# Nanobody design against the ribosomal processing cysteine protease Prp

The target is the ribosomal processing cysteine protease Prp from Tissierellia bacterium.

Target sequence: MITITFFKRQGELLGFDSSGHAGYADPGEDIVCAGVSAILYAVANTLSERGANAYIEEGDNRLRVKIVDMSYQDPAIQAVLRVAWTGVIGIEEEYGKFLKIKSKEE

Starting nanobody, numbered sequentially: QVQLVESGGGLVQAGGSLRLSCAASGFTHNFYRMYWYRQAPGKEREWVAAISSRGRVTEYADSVKGRFTISRDNAKNTVYLQMNSLKPEDTAVYYCYVDDYGFYWGQGTQVTVSA

Predicted starting complex, target first:
Amino acid sequence: MITITFFKRQGELLGFDSSGHAGYADPGEDIVCAGVSAILYAVANTLSERGANAYIEEGDNRLRVKIVDMSYQDPAIQAVLRVAWTGVIGIEEEYGKFLKIKSKEE
Amino acid sequence: QVQLVESGGGLVQAGGSLRLSCAASGFTHNFYRMYWYRQAPGKEREWVAAISSRGRVTEYADSVKGRFTISRDNAKNTVYLQMNSLKPEDTAVYYCYVDDYGFYWGQGTQVTVSA
Repeated sequence: MITITFFKRQGELLGFDSSGHAGYADPGEDIVCAGVSAILYAVANTLSERGANAYIEEGDNRLRVKIVDMSYQDPAIQAVLRVAWTGVIGIEEEYGKFLKIKSKEE
Repeated sequence: QVQLVESGGGLVQAGGSLRLSCAASGFTHNFYRMYWYRQAPGKEREWVAAISSRGRVTEYADSVKGRFTISRDNAKNTVYLQMNSLKPEDTAVYYCYVDDYGFYWGQGTQVTVSA
């Protein structure tokens, strides 16, 4: 199961922490892992390309991204972070047994 | 303004049934998870059920599995909780909750199950 926790502040996104394996299929054939990774890395890479002040931590089956200053209030930063939310909510709709989405107010 | 309004609560005898509704308004979309929580007097609010944005995935607390069914009608922006085989332990204020960028709670509806 993949667990994705979104960090929130008063109706806005700060980032996310994703960890674990979907367990849908074997490595290299796991379309759930591939779909989640594609969405979350696209978001992380876009934040980096914009020069967002984001803490990014990567590990084996782990990606953590968090905006660490007030730039999260930028509508463009929010739009990019919302791609992650909307994307994984959509994957949950088809593959919800392999994915758990949580939220944390900070 | 975002608003969640629960209805359908009331007094029912043990073994009876109730159907709760939660009407959502003020959202610009319906692509969000929906939850039911409940709070009995003197206890912490506890999760009861969850439903995915299109209704394909449902989850239940162990205490209500097989008795409660969550469903949604996105055309009406409404979520339902069908409660069957009600027990006195189900007595609580029932709240709907939406996790959509922010955290949104309804005002609650009272369910009372008499012995």

All structures and binding effects here are computed, and none has been tested experimentally.

## Y101F

I'd call Y101F a predicted loss for binding. The binder's Y101, in CDR3, rests against the target's L13, R82 and W85, whereas the phenylalanine candidate has no reliable modeled pose. The hydroxyl may matter, though the contacts do not show how.

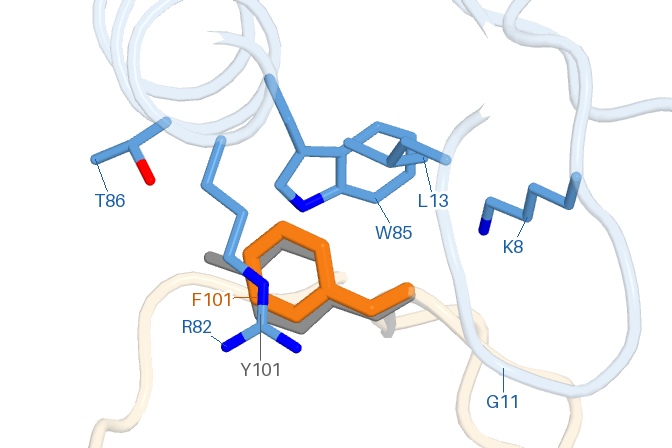
Y101F beside target L13, R82 and W85, with the old side chain gray, the new one orange and target residues blue. Throughout, dashed lines are the polar contacts of just the one model drawn; the text goes by what most predictions agree on, which may be fewer bonds.

## G55H

The candidate carrying G55H is predicted to fall far below the working design. The CDR2 glycine hydrogen-bonds through its backbone to target E93, and with histidine the model finds no convincing pose. The loop may need glycine's small size or conformational freedom here.

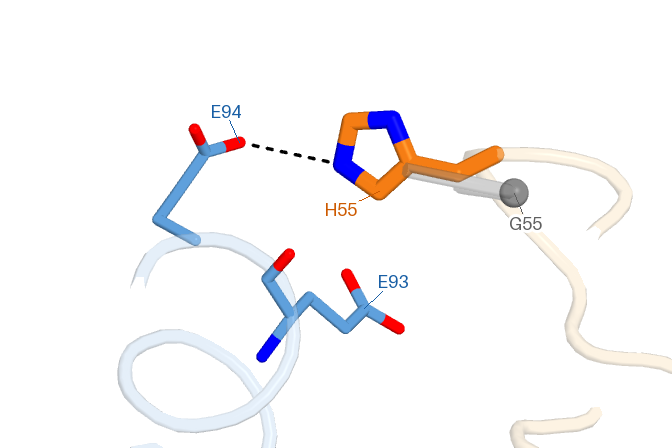
G55H near target E93 and E94.

## S52T+S53A+V57N

Predicted affinity improves after S52T+S53A+V57N. In CDR2, T52 keeps the hydrogen bond to target E93 and adds packing against E92 and E93, plausibly through its extra methyl. A53 gives up serine's side-chain bond to E93 but retains the backbone one. N57 only grazes the target's E92–K97 stretch, where valine packed against E93 and G96. Credit belongs to the set, which enters the working design.

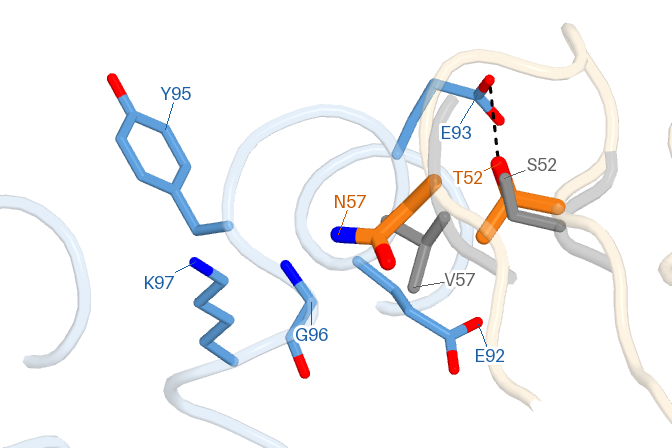
V57N and S52T beside target E92, E93, G96 and K97.

## F103M

In the F103M variant, the binder's modeled hold is stronger. This CDR3 side chain stays against the target's S103 and E105 but leaves K8. Meanwhile, binder D100 gains a backbone hydrogen bond to target K8, and binder R33 picks up packing against target I89. Flexible methionine may let the loop settle better against the target's strands. It is carried forward.

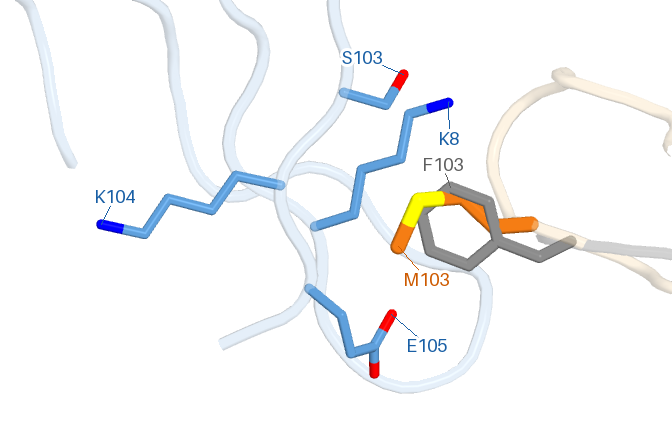
F103M beside target K8, S103 and E105.

## R54H

Applied to the working design, R54H is predicted to disfavor binding. Both residues pack against target E93 and bond to it through the CDR2 backbone, so the contacts leave the loss unexplained. Arginine's positive charge may suit this acidic patch better than a mostly neutral histidine.

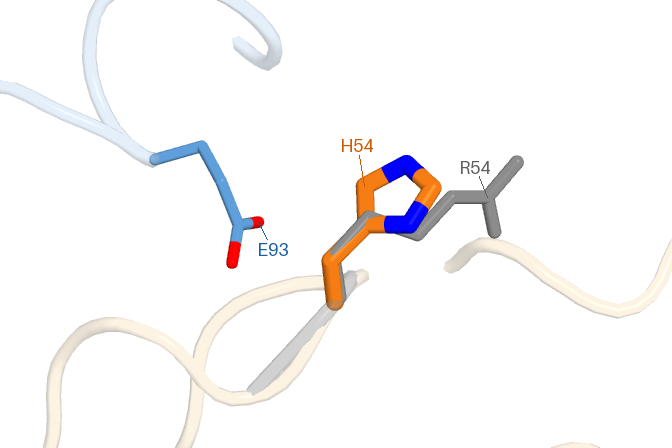
R54H beside target E93.

## D100Q

I'd count D100Q as a predicted setback. The backbone hydrogen bond from CDR3 to target K8 survives, so no lost contact accounts for it. Aspartate's negative charge may help near the target's basic K8 and R82.

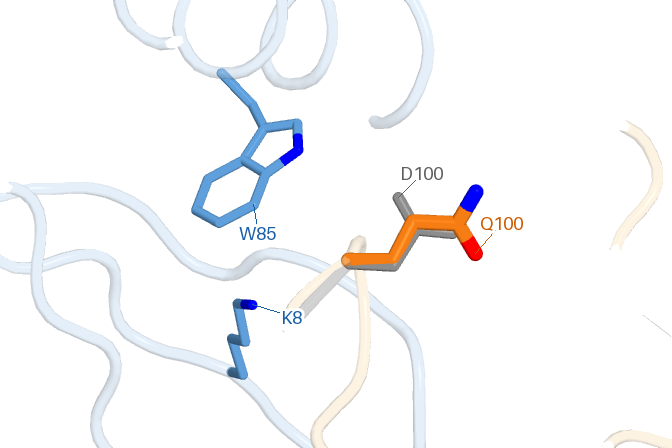
D100Q near target K8 and W85.

## Y101W

With Y101W, the binder is expected to underperform the working design. Tryptophan lies against the target's R82 and W85 just as tyrosine does. The larger ring finds no new partner, and the contacts offer no clear reason for the decline.

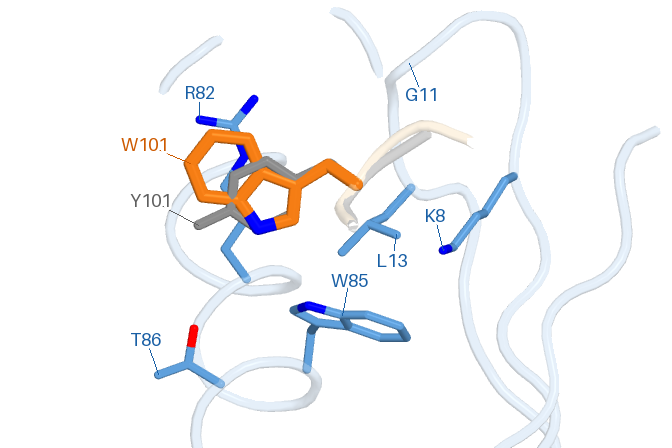
Y101W near target L13, R82 and W85.

## T52S+A53S+M103F

Computed affinity after T52S+A53S+M103F is sharply reduced. These reversions restore the side-chain bond from binder position 53 to target E93 and the packing of position 103 against K8, and N57 now meets target G96. However, binder residues 52, R33 and D99 lose packing against target E92, I89 and W85, respectively. Those nonpolar contacts may outweigh the recovered ones, though the cost cannot be divided among the replacements.

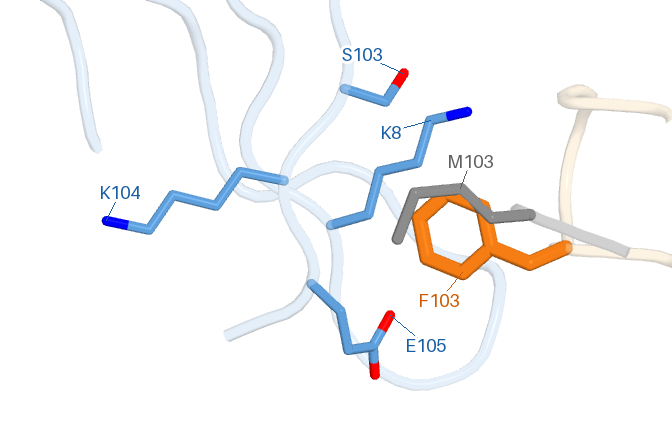
M103F beside target K8, S103 and E105.

## R56K

In the R56K variant, the predicted hold is about the same. Lysine preserves this CDR2 position's contacts with target E93 and its salt bridge to E94, and adds packing against E94. Either long, positive side chain appears to serve. The working design keeps arginine.

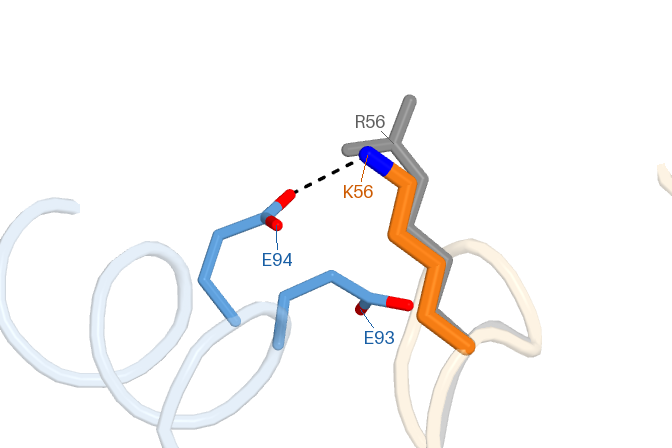
R56K beside target E93 and E94.

## D100V

D100V is predicted to disfavor binding strongly. The binder's backbone bond to target K8 disappears, and valine merely brushes K8 and W85. Like glutamine, it removes the charge, but its branching next to the backbone may also distort CDR3, which could explain the larger penalty.

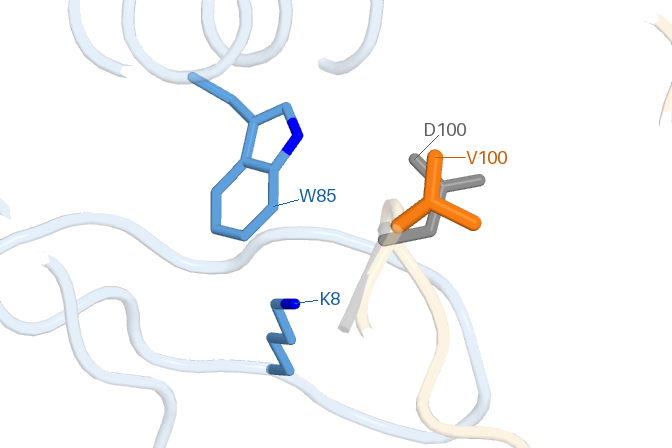
D100V near target K8 and W85.

## Y101N

I'd call Y101N a step down in predicted binding. Asparagine trades tyrosine's packing against target R82 and W85 for glancing contact with K8, G11, E12 and R82. Binder D100 gains a salt bridge to target R82, but this apparently cannot compensate for the missing ring.

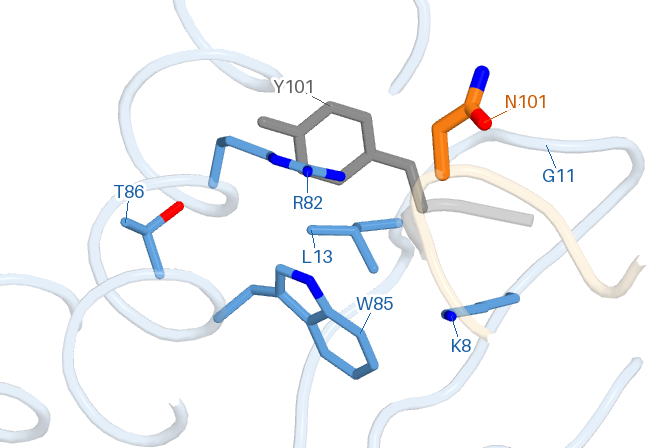
Y101N near target K8, G11, R82 and W85.

## Y97L

The candidate carrying Y97L is predicted to outperform the working design. Neither residue, at the base of CDR3, makes lasting contact with the target, but binder R33 gains packing against target W85. The effect is probably indirect, with the smaller leucine perhaps letting nearby side chains rearrange. L97 is carried forward.

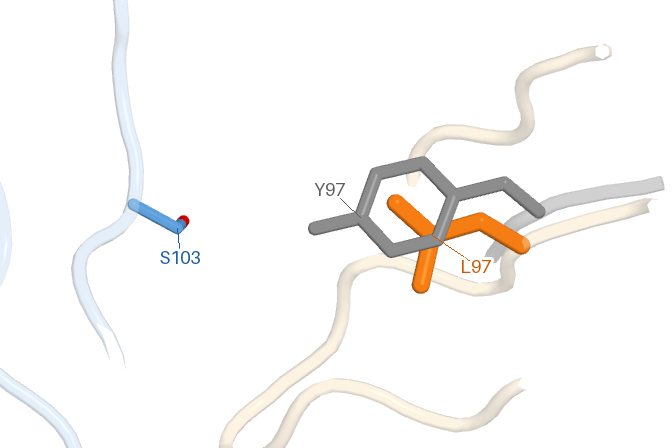
Y97L with target S103.

## G55S+N57F+G102Y

Predicted affinity drops steeply after G55S+N57F+G102Y. S55 keeps the backbone bond to target E93. In the working design, N57 now hydrogen-bonds to the backbone of target E92 and E93, and phenylalanine exchanges this for packing against G96 and K97. Y102 rests on target G11, which glycine only skimmed, while binder R33 leaves target W85. Lost hydrogen bonding or the removal of loop glycines could each contribute.

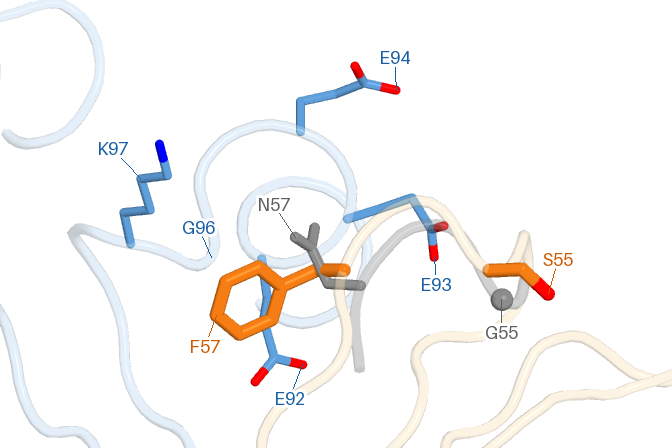
N57F and G55S near target E92, E93, G96 and K97.

## R33F

In the R33F variant, the modeled hold is weaker. Phenylalanine retains this CDR1 position's packing against the target's W85, I89, E92 and I101. It cannot form arginine's salt bridge to E92 or hydrogen bond to the I101 backbone, and binder T52 also stops packing against E92. The site seems to need arginine's charged tip as well as its nonpolar stem.

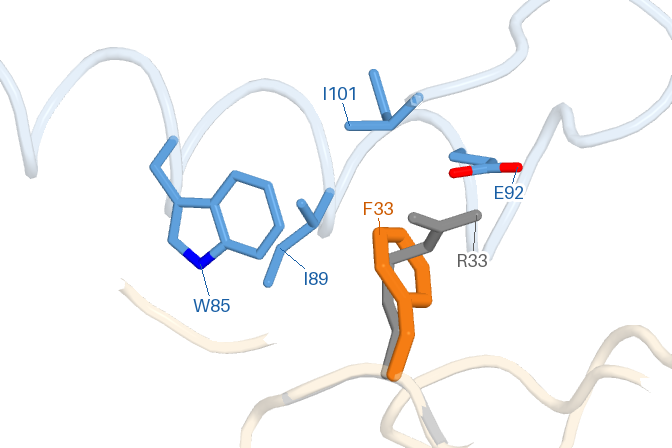
R33F beside target W85, I89, E92 and I101.

## D99Q

Applied to the working design, D99Q heavily disfavors predicted binding. In CDR3, D99 forms a salt bridge with target K8, packs against W85 and hydrogen-bonds to S103. With the longer, neutral glutamine, the pose becomes uncertain, suggesting that the short carboxylate anchors the loop.

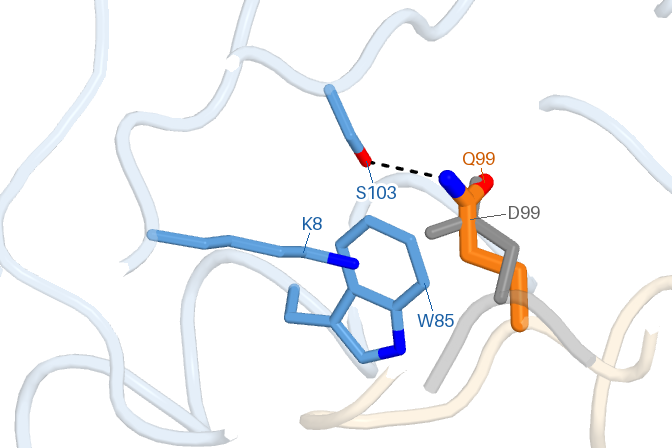
D99Q near target K8, W85 and S103.

## Y32A+G55A+Y101I

I'd rate Y32A+G55A+Y101I a large predicted loss. A32 gives up CDR1's light tyrosine contact with target I89, while A55 retains the backbone bond to target E93. I101 still packs against target L13, R82 and W85 and gains a backbone bond to K8 as binder D100 loses its own. Binder M103 also reaches K8. These modest shifts explain little, and no replacement can be singled out, although losing G55 again accompanies a steep decline.

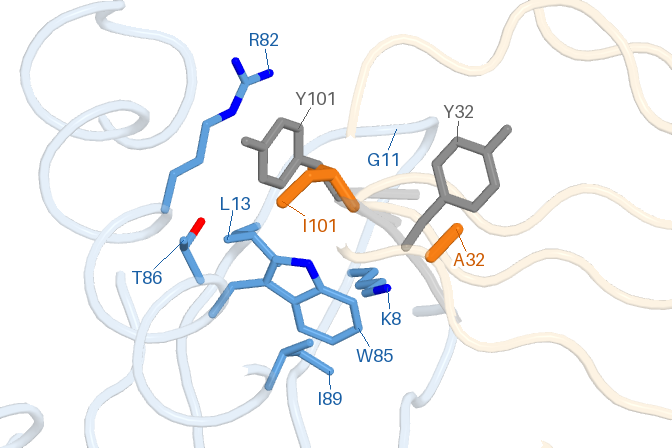
Y101I and Y32A near target L13, R82, W85 and I89.

## R33W+Y35F+A53K

With R33W+Y35F+A53K, the binder is expected to trail the working design by a wide margin. W33 hydrogen-bonds to target E92 but loses arginine's salt bridge, packing and bond to I101. F35 drops a faint contact with target I101, and K53 loses the backbone bond to E93. Binder F31 leaves target T86 and I89, and T52 stops packing against E92, while binder Y32 engages I89 and E93. Together, the replacements seem to shift both CDR1 and CDR2 on the target helix.

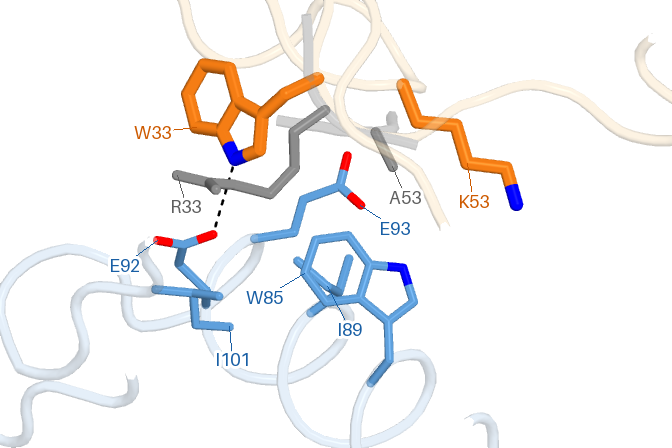
R33W and A53K near target W85, I89, E92 and E93.

## The resulting design

The best design carries S52T+S53A+V57N+Y97L+F103M. It has a confidently modeled interface and is predicted to bind far better than the starting nanobody.

Final sequence: QVQLVESGGGLVQAGGSLRLSCAASGFTHNFYRMYWYRQAPGKEREWVAAITARGRNTEYADSVKGRFTISRDNAKNTVYLQMNSLKPEDTAVYYCLVDDYGMYWGQGTQVTVSA

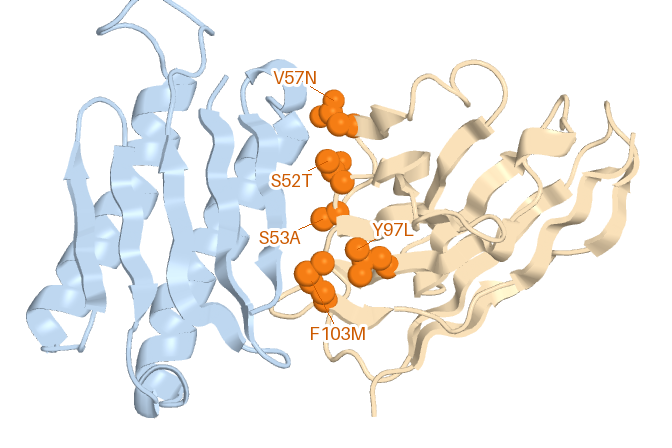
The final complex, with the target pale blue, the binder pale orange and side chains that differ from the start as orange spheres.

## What this target wants from a binder

Along the target's W85–E92 helical face, the predictions favor arginine at binder position 33, combining nonpolar packing with a salt bridge to E92. Binder F31 covers the neighboring T86 and I89, though it was never varied.

At the target's acidic E93 and E94, they favor a CDR2 that hydrogen-bonds through its backbone, with glycine at 55, arginine over histidine at 54, and arginine or lysine at 56. The compact T52, A53 and N57 are supported as a group.

Around the target's K8, R82 and S103, they favor aspartates at binder positions 99 and 100, tyrosine at 101 and methionine over phenylalanine at 103. Leucine at 97 appears to help from outside the interface.

The predictions argue against neutralizing those aspartates, putting an aromatic residue at 33, or replacing G55 or Y101. Extra contacts alone are a poor guide, since several candidates gain them while losing predicted affinity.